# Fitting a nanobody to a charged, helical surface

How does a binder settle onto a surface where acidic and basic side chains lie among exposed aromatic rings? Nonpolar groups benefit from being covered, while charged groups need partners to replace the water they lose. That is the problem posed here to a nanobody (VHH) by an alpha helical domain-containing protein from the Asgard group.

The target sequence: MTGIDSDSRIIFAEGITKYFTELVKSKRIPLTLNRPKIQSRISEINSKLMSLKWSYKPLEQILHSKDLRDIEISAKDIFDSFPEKWDEILSTRGIEGKNTSAILVFIRDFFYRLRERLTNGFSDDFADAIDILCGEVLSVENLDQKNWKCLVTDGVARYHVATNIAGLKKGDIVPIAKLPSQIIHGVHSEGMFLGSPDPSKYSSDDVGKRPELTDKELGQARGILERYFTGKK

The starting nanobody: EVQLVESGGGLVQPGRSLTLSCAASGFLKSVLWMGWYRQAPGKQRELVAAIKDGKSFYADSVKGRFTISRDNAKNSIYLQMNSLRPEDTALYYCARLLITSGRLKYVWGQGTQVTVSS

In silico complex, binder last:
């Protein structure tokens, strides 16, 4: 029986806080930051995640809990402490700055939407810990003979995705998994495509919505997420 | 193919101590945390103690009396149970939470009975 102590969103949140702690400590964020404050708030998030995990409360009580609200408040305090327009500042720092900005946006959006992610019940599936949705390809740029950089929208925001899927073109509707950004073939990639466009399955009406996908189609995203927790050393 | 094997249960008088052991009989990859659960007749299974990244966690009913520990070399965890009470009577299970193929999975032992009675 899946409870809060084995919920994928809570377990992923713990991994994200550990990663964020290391990111702040290593000074890989080229911004002037109040690092002691940020570390203190990350520690508070971790403490509240543990309190939730071992509370054994039913979902309804978790959704209305002070602990979950305190996580949200602590996350907001962190990002409110960043310099004004910090994402724009980072974007001027070359590919590493863009990648760092994308990682920070991923972390922020994960915690800001944690309550929302829990609303449909506890889950043992890491595919439920991230955003999987149909995206529309806005542009395609060759990187080399086998690789492309795509700009994709979910109807709200735009994302860069590096891919080895040939034949993608503007207007294609493709399932994507949003993932912590990494540098691939010289570009920052904020996710991966979970298949190819299929007009019989996906249309512009599906943009921003979660598609129905098979375990095979989800497999690469699940593998990446698993390595995030097991191979981080 | 991985099995968890508990040992150390038995019948004891109130106020006495027991040490439970749990050993893995195979390779365990991707272990996120380990712990002890218990289930008394007619009740739901509940966490007793857990260990993750060198930190220990305890149910309120056992804090100060029970201690969880880990021996990495033996791939084992232990539960030292002191000042036992009749309400500690239960089937005690070792559990480990793994991640496999993007899913969170429990691996459970068969359980070892602890009975606290005069």
């Amino acid at each position: 029986m899946t409870g809060i102590d084995s919920d994928s969103r809570i377990i992923f949140a713990e991994g994200i806080t550990k990663y964020f702690t290391e990111l702040v400590k290593s000074k890989r964020i080229p911004l002037t930051l109040n690092r002691p404050k940020i570390q203190s708030r990350i520690s508070e998030i971790n403490s509240k995640l543990m309190s939730l995990k071992w509370s054994y409360k039913p979902l309804e009580q978790i959704l209305h809990s002070k602990d979950l609200r305190d996580i949200e408040i602590s996350a907001k305090d962190i990002f409110d402490s960043f310099p004004e327009k910090w994402d724009e500042i980072l974007s001027t720092r070359g590919i590493e700055g863009k990648n760092t900005s994308a990682i920070l946006v991923f972390i922020r959006d994960f915690f800001y939407r944690l309550r929302e992610r829990l609303t449909n019940g506890f889950s043992d599936d890491f595919a439920d810990a991230i955003d999987i949705l149909c995206g529309e390809v806005l542009s395609v740029e060759n990187l080399d003979q086998k690789n492309w950089k795509c700009l994709v929208t979910d109807g709200v925001a735009r994302y860069h995705v590096a891919t080895n899927i040939a034949g993608l073109k503007k207007g294609d509707i493709v399932p994507i998994a949003k993932l912590p950004s990494q540098i691939i073939h010289g570009v920052h990639s904020e996710g991966m495509f979970l298949g190819s466009p299929d007009p019989s399955k996906y249309s512009s009406d599906d943009v921003g919505k979660r598609p129905e996908l098979t375990d095979k189609e989800l497999g690469q995203a699940r593998g990446i997420l698993e390595r995030y927790f097991t191979g981080k050393k | 193919e991985v099995q968890l094997v508990e040992s150390g249960g038995g019948l004891v008088q109130p106020g006495r101590s027991l040490t439970l052991s749990c050993a893995a009989s195979g390779f365990l990859k991707s272990v996120l945390w380990m712990g002890w659960y218990r289930q008394a007749p007619g009740k739901q299974r509940e966490l007793v103690a857990a260990i993750k990244d060198g930190k220990s966690f305890y149910a309120d009913s056992v804090k100060g009396r029970f201690t969880i520990s880990r021996d990495n070399a033996k791939n084992s965890i232990y539960l030292q149970m002191n000042s036992l009470r009749p309400e500690d009577t239960a089937l005690y299970y070792c559990a480990r939470l793994l991640i496999t193929s993007g899913r969170l999975k429990y691996v459970w032992g068969q359980g070892t009975q602890v009975t606290v009675s005069s």

All structures and binding effects here are computed, and none is measured in a laboratory. Residues are numbered sequentially along each chain, without an antibody numbering scheme. Every replacement is in the binder, and each variant is compared with the baseline, the best design up to that point.

## The CDR3 loop

The binder's Y106, in CDR3, hydrogen-bonds to the target's D5 and rests against its S6. What is the effect of Y106D on binding? It is very unfavourable in the prediction, and no reliable bound arrangement emerges. The likely cause is repulsion, since a carboxylate now stands where a neutral side chain met the acidic D5.

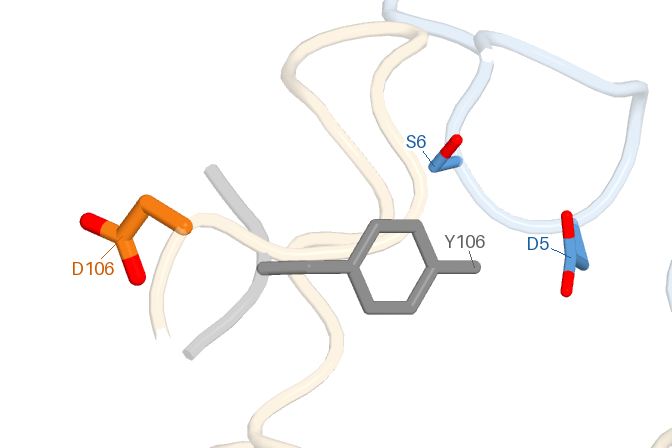
Y106D laid onto the earlier design's pose near target D5 and S6, with the old side chain gray, the new one orange and target residues blue. Only one of the repeated predictions is pictured each time, with dashes for its possible hydrogen bonds; some don't hold up in repeat predictions, and the text doesn't count them.

Earlier in the loop, I99 lies against the target's F126 and E226. Which way does affinity move with I99R? Predicted affinity moves sharply downward, and the nanobody cannot be placed with confidence. Arginine might seem a good partner for E226, but its charged group probably fits poorly in a spot shared with the nonpolar ring of F126.

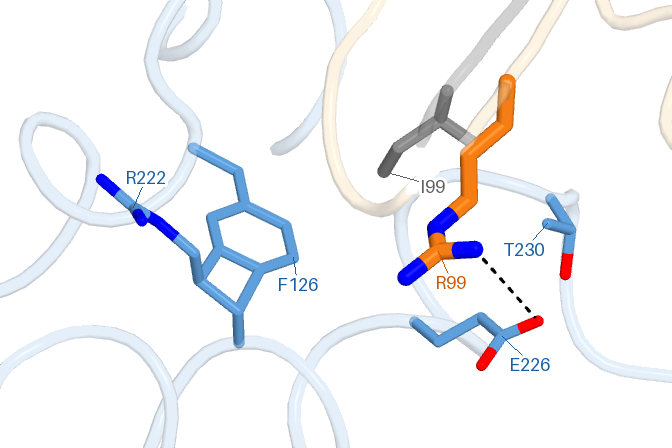
I99R with target F126, R222, E226 and T230.

The binder's G102 makes a backbone-to-backbone hydrogen bond with the target's F126. Is binding diminished in the G102R variant? Yes, modelled binding is greatly diminished, and the geometry of the complex becomes uncertain. Where two backbones come this close, a long side chain may find no room, and the target's nearby R222 could repel it.

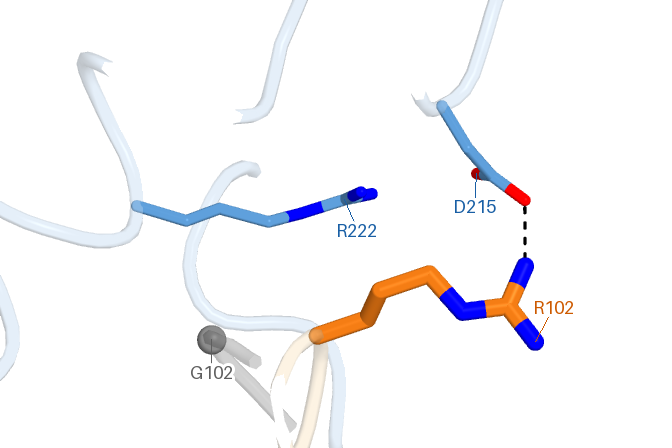
G102R with target D215 and R222.

## The CDR2 edge and the CDR3 contacts

In CDR2, F57 leans on the target's M50 and W54. What does F57N do to binding? The computed effect is neutral, so the starting design remains the baseline. Asparagine touches the same two residues, which suggests that this contact does not require an aromatic ring.

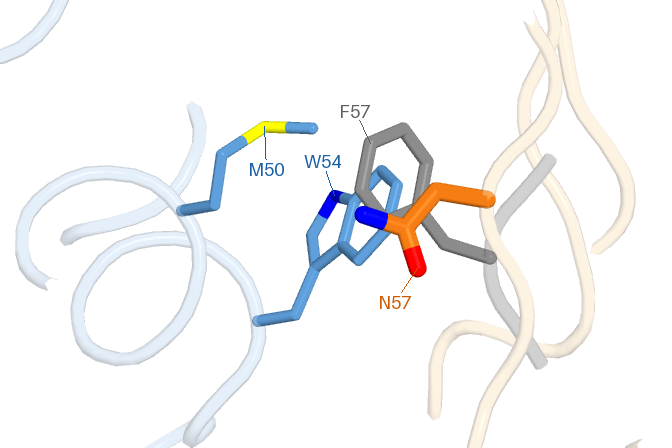
F57N with target M50 and W54.

Return to G102 and its backbone bond to the target's F126. Where does affinity go with G102A? In the prediction it stays about where it is. Alanine keeps the bond and touches the target's F126 and R222. Elsewhere, the binder's L104 gains contact with target F229, while I99 loses contact with target E226. Set beside the arginine result, this suggests room for a small side chain. The baseline keeps glycine.

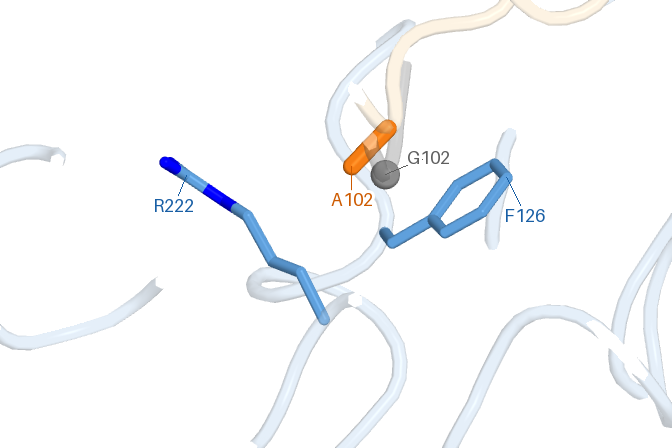
G102A with target F126 and R222.

The binder's L104 nestles among the target's S6, S8, I11, D124 and F126, and its backbone bonds to that of D124. Is binding diminished with L104Y? Yes, it is predicted to suffer badly, with no dependable pose to inspect. A plausible reading is that the longer, rigid tyrosine overfills this hollow and pushes the backbones apart.

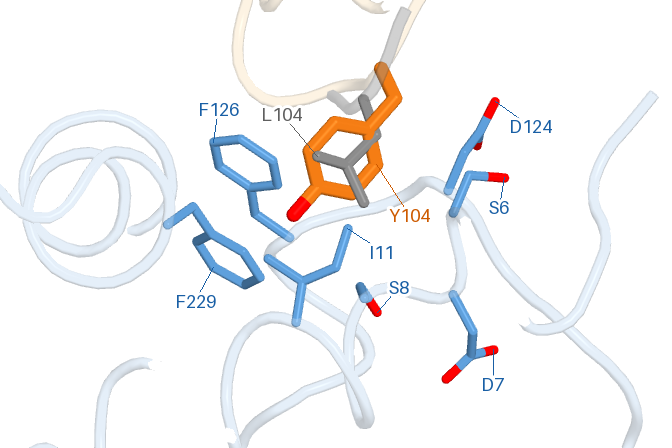
L104Y with target S6, D7, S8, I11, D124, F126 and F229.

Next door, R103 forms salt bridges with the target's D124, D125 and D215, though it also sits near the positive R222. How does R103D affect binding? Very unfavourably: computed binding falls far below the baseline, and no convincing complex forms. Reversing the charge presumably turns attraction to the acidic cluster into repulsion, which one target arginine cannot offset.

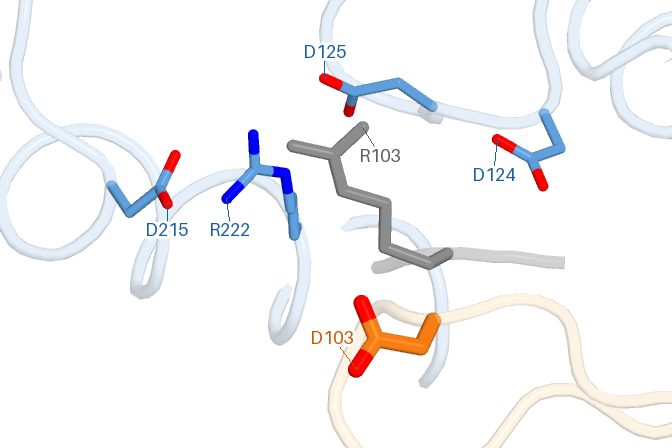
R103D with target D124, D125, D215 and R222.

Consider Y106 again, bonded to the target's D5 and resting on its S6. In which direction does affinity move with Y106H? Upward, by prediction, and this variant becomes the baseline. Yet histidine only grazes the target's M1, D5 and S6. The binder also loses the contact of F57 with target M50 and the salt bridge of R103 with target D215. These contacts do not explain the gain, although the contrast with aspartate suggests that a mostly neutral ring suits the neighbourhood of D5 better than an acid.

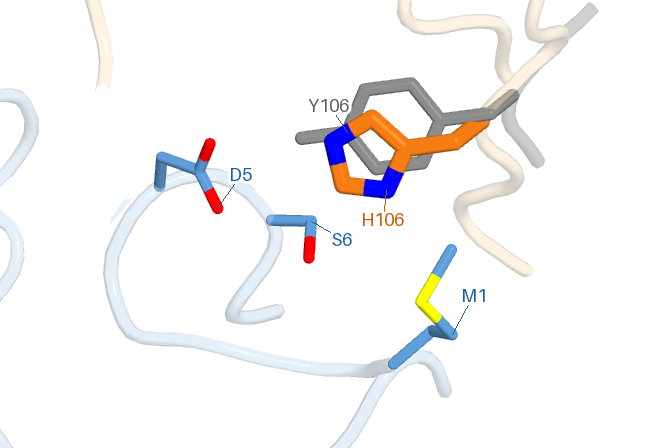
Y106H with target M1, D5 and S6.

## The helices bearing the target's E226 and K18

In CDR1, S30 just brushes the target's E226 and T230. Is binding diminished in the S30N variant? No, predicted binding is about the same, and serine stays. Asparagine makes only glancing contact with E226, so this position seems too peripheral for the exchange to matter.

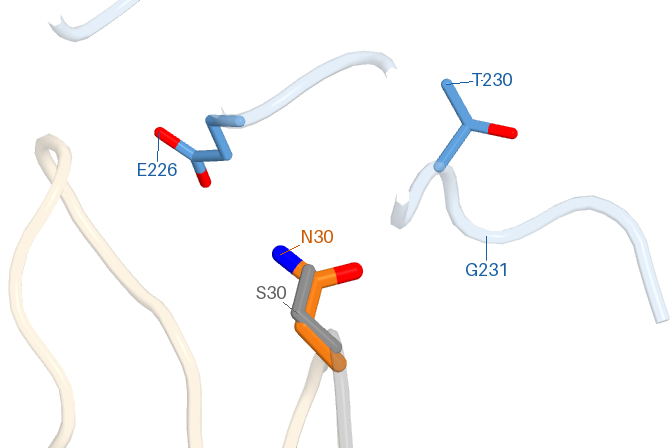
S30N with target E226, T230 and G231.

In the current baseline, I99 touches the target's F126, E226 and F229. What is the effect of I99W? Modelled binding is essentially unaltered, and isoleucine is retained. Tryptophan keeps F126 and E226 and trades F229 for T230. The binder's L32, R45 and F57 gain contacts with target T230, Y56 and M50 respectively, while L104 loses target S6. Since so large a residue is tolerated, arginine's trouble here is probably charge more than size.

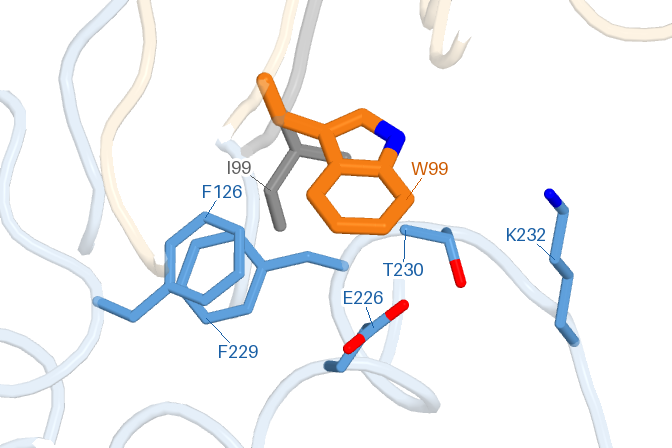
I99W with target F126, E226, F229, T230 and K232.

The binder's D53, in CDR2, has no consistent partner on the target. Which way does affinity move with D53E? Computed affinity stays put, and the replacement is not carried forward. The longer glutamate does form a salt bridge with the target's K18, but such a pair may barely repay the cost of displacing water and ordering two flexible side chains.

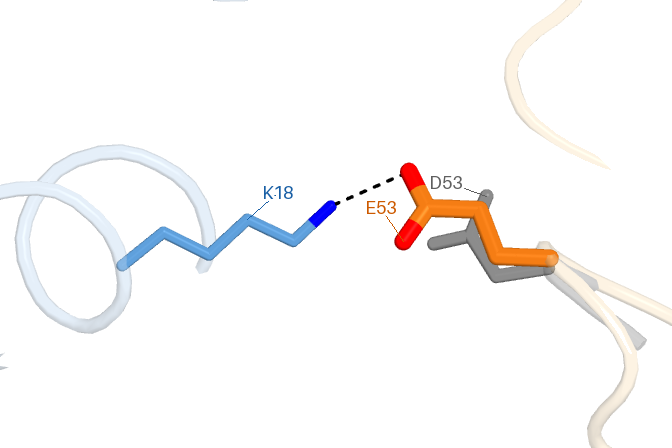
D53E with target K18.

## From the target's W54 to the hollow at I11

The binder's F57 now rests only on the target's W54. Is binding diminished with F57Y? No, it is predicted to be much the same, so phenylalanine remains. Tyrosine also rests on W54, and elsewhere the binder's K29 comes near the like charge of target K232. The hydroxyl finds no evident partner, and as with asparagine, the position appears permissive.

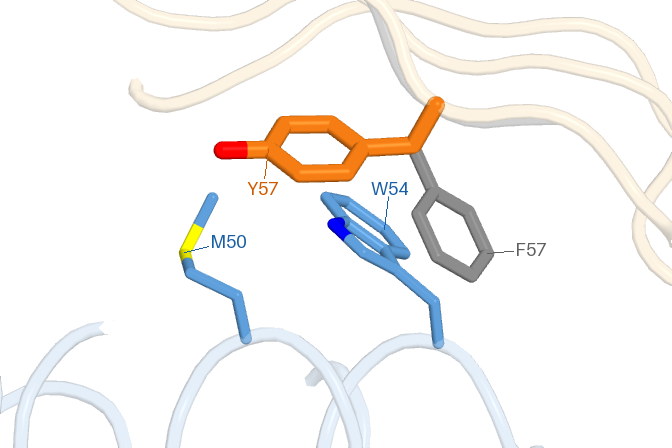
F57Y with target M50 and W54.

In CDR1, W33 presses against the target's D5 and W54. What does W33H do to binding? The effect is strongly favourable: predicted binding improves greatly, and W33H joins Y106H in the baseline. Histidine keeps the W54 contact and both touches and hydrogen-bonds to the target's K53. The binder's K52 no longer has its charge close to K53, and R103 gains packing with target D124, while I99 and L104 lose target F229 and S6 respectively. A smaller, polar ring probably suits these charged surroundings better than a bulky indole.

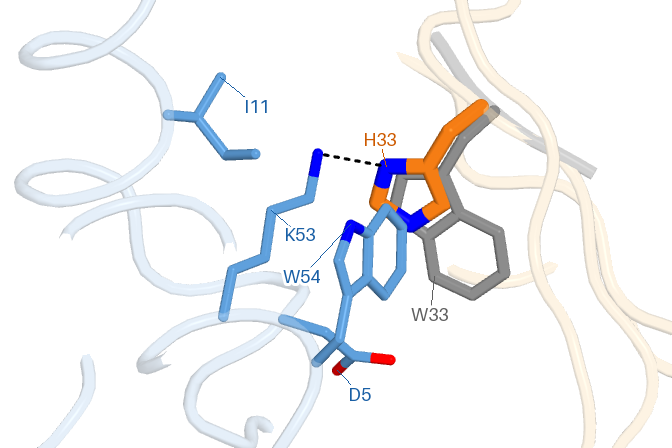
W33H with target D5, I11, K53 and W54.

The binder's K52, in CDR2, now makes only faint contact with the target's E14 and K53. Where does affinity go with K52Q? Modelled affinity rises, and the baseline takes on this replacement too. Glutamine hydrogen-bonds to both E14 and K53. The binder's H33 exchanges its bond to K53 for one to the backbone of target D5, and H106 also bonds to D5. The likely advantage is that a neutral amide can donate to an acid and accept from a lysine without repelling either.

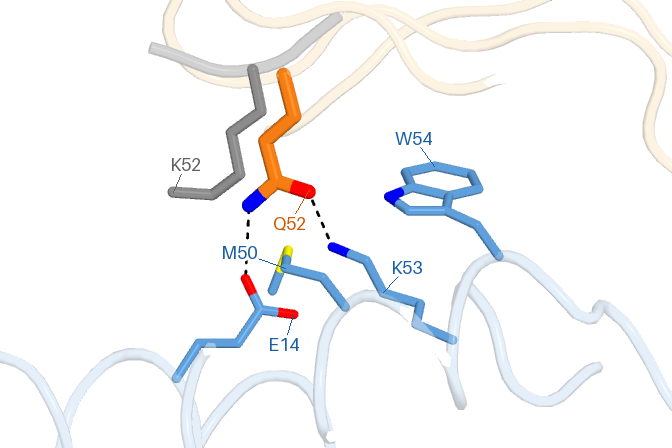
K52Q with target E14, M50, K53 and W54.

In CDR3, L104 still sits among the target's S8, I11, D124 and F126. Is binding diminished in the L104A variant? No, by prediction it is essentially undiminished, and the baseline keeps leucine. Alanine gives up the side-chain packing but preserves the backbone bond to D124. The binder's L32 and I99 gain contacts with target I11 and F229 respectively, and Q52 bonds to target W54, while S101 and G102 lose their backbone bonds to target E226. Taken with the tyrosine result, this suggests that excess bulk costs more here than empty space.

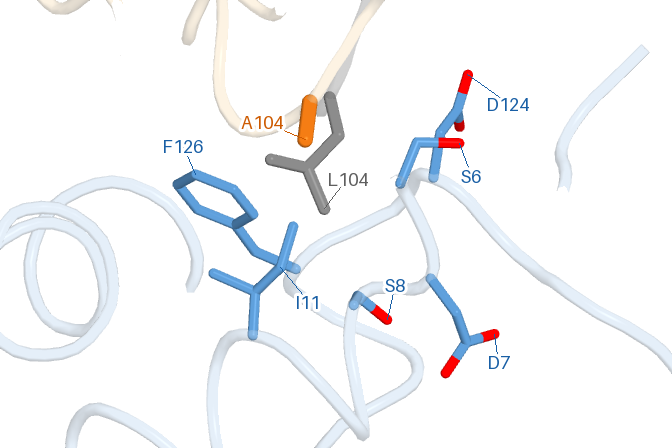
L104A with target S6, D7, S8, I11, D124 and F126.

## The whole interface

The best design of the series carries W33H, K52Q and Y106H. It is predicted to bind far better than the start, and its interface is modelled with confidence.

Its sequence: EVQLVESGGGLVQPGRSLTLSCAASGFLKSVLHMGWYRQAPGKQRELVAAIQDGKSFYADSVKGRFTISRDNAKNSIYLQMNSLRPEDTALYYCARLLITSGRLKHVWGQGTQVTVSS

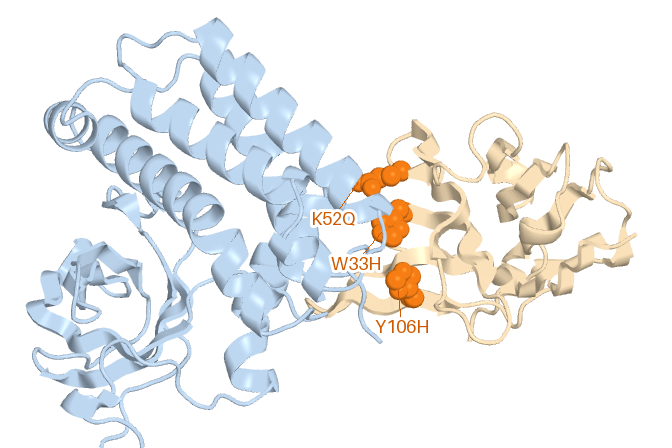
The final complex, with the target pale blue, the binder pale orange and the side chains that differ from the start as orange spheres.

What, then, does this target want? The predictions favour a CDR3 held close by backbone hydrogen bonds, from binder positions 101 and 102 to target E226, from 102 to F126 and from 104 to D124, with the binder's R103 facing the acidic cluster of D124, D125 and D215. They favour a hydrophobic residue at 99, glycine or alanine at 102, and leucine or the smaller alanine at 104.

The target's W54 and Y56 are covered by framework residues Y37, R45 and L47, together with H33, A50 and F57. Beside this aromatic patch, the predictions prefer polar, largely uncharged side chains: histidines at binder positions 33 and 106 near target D5, and glutamine at 52 between target E14 and K53. The replacements tried at binder positions 30, 53 and 57 make little computed difference. What the predictions warn against is aspartate at 103 or 106, arginine at 99 or 102, and a ring as large as tyrosine at 104.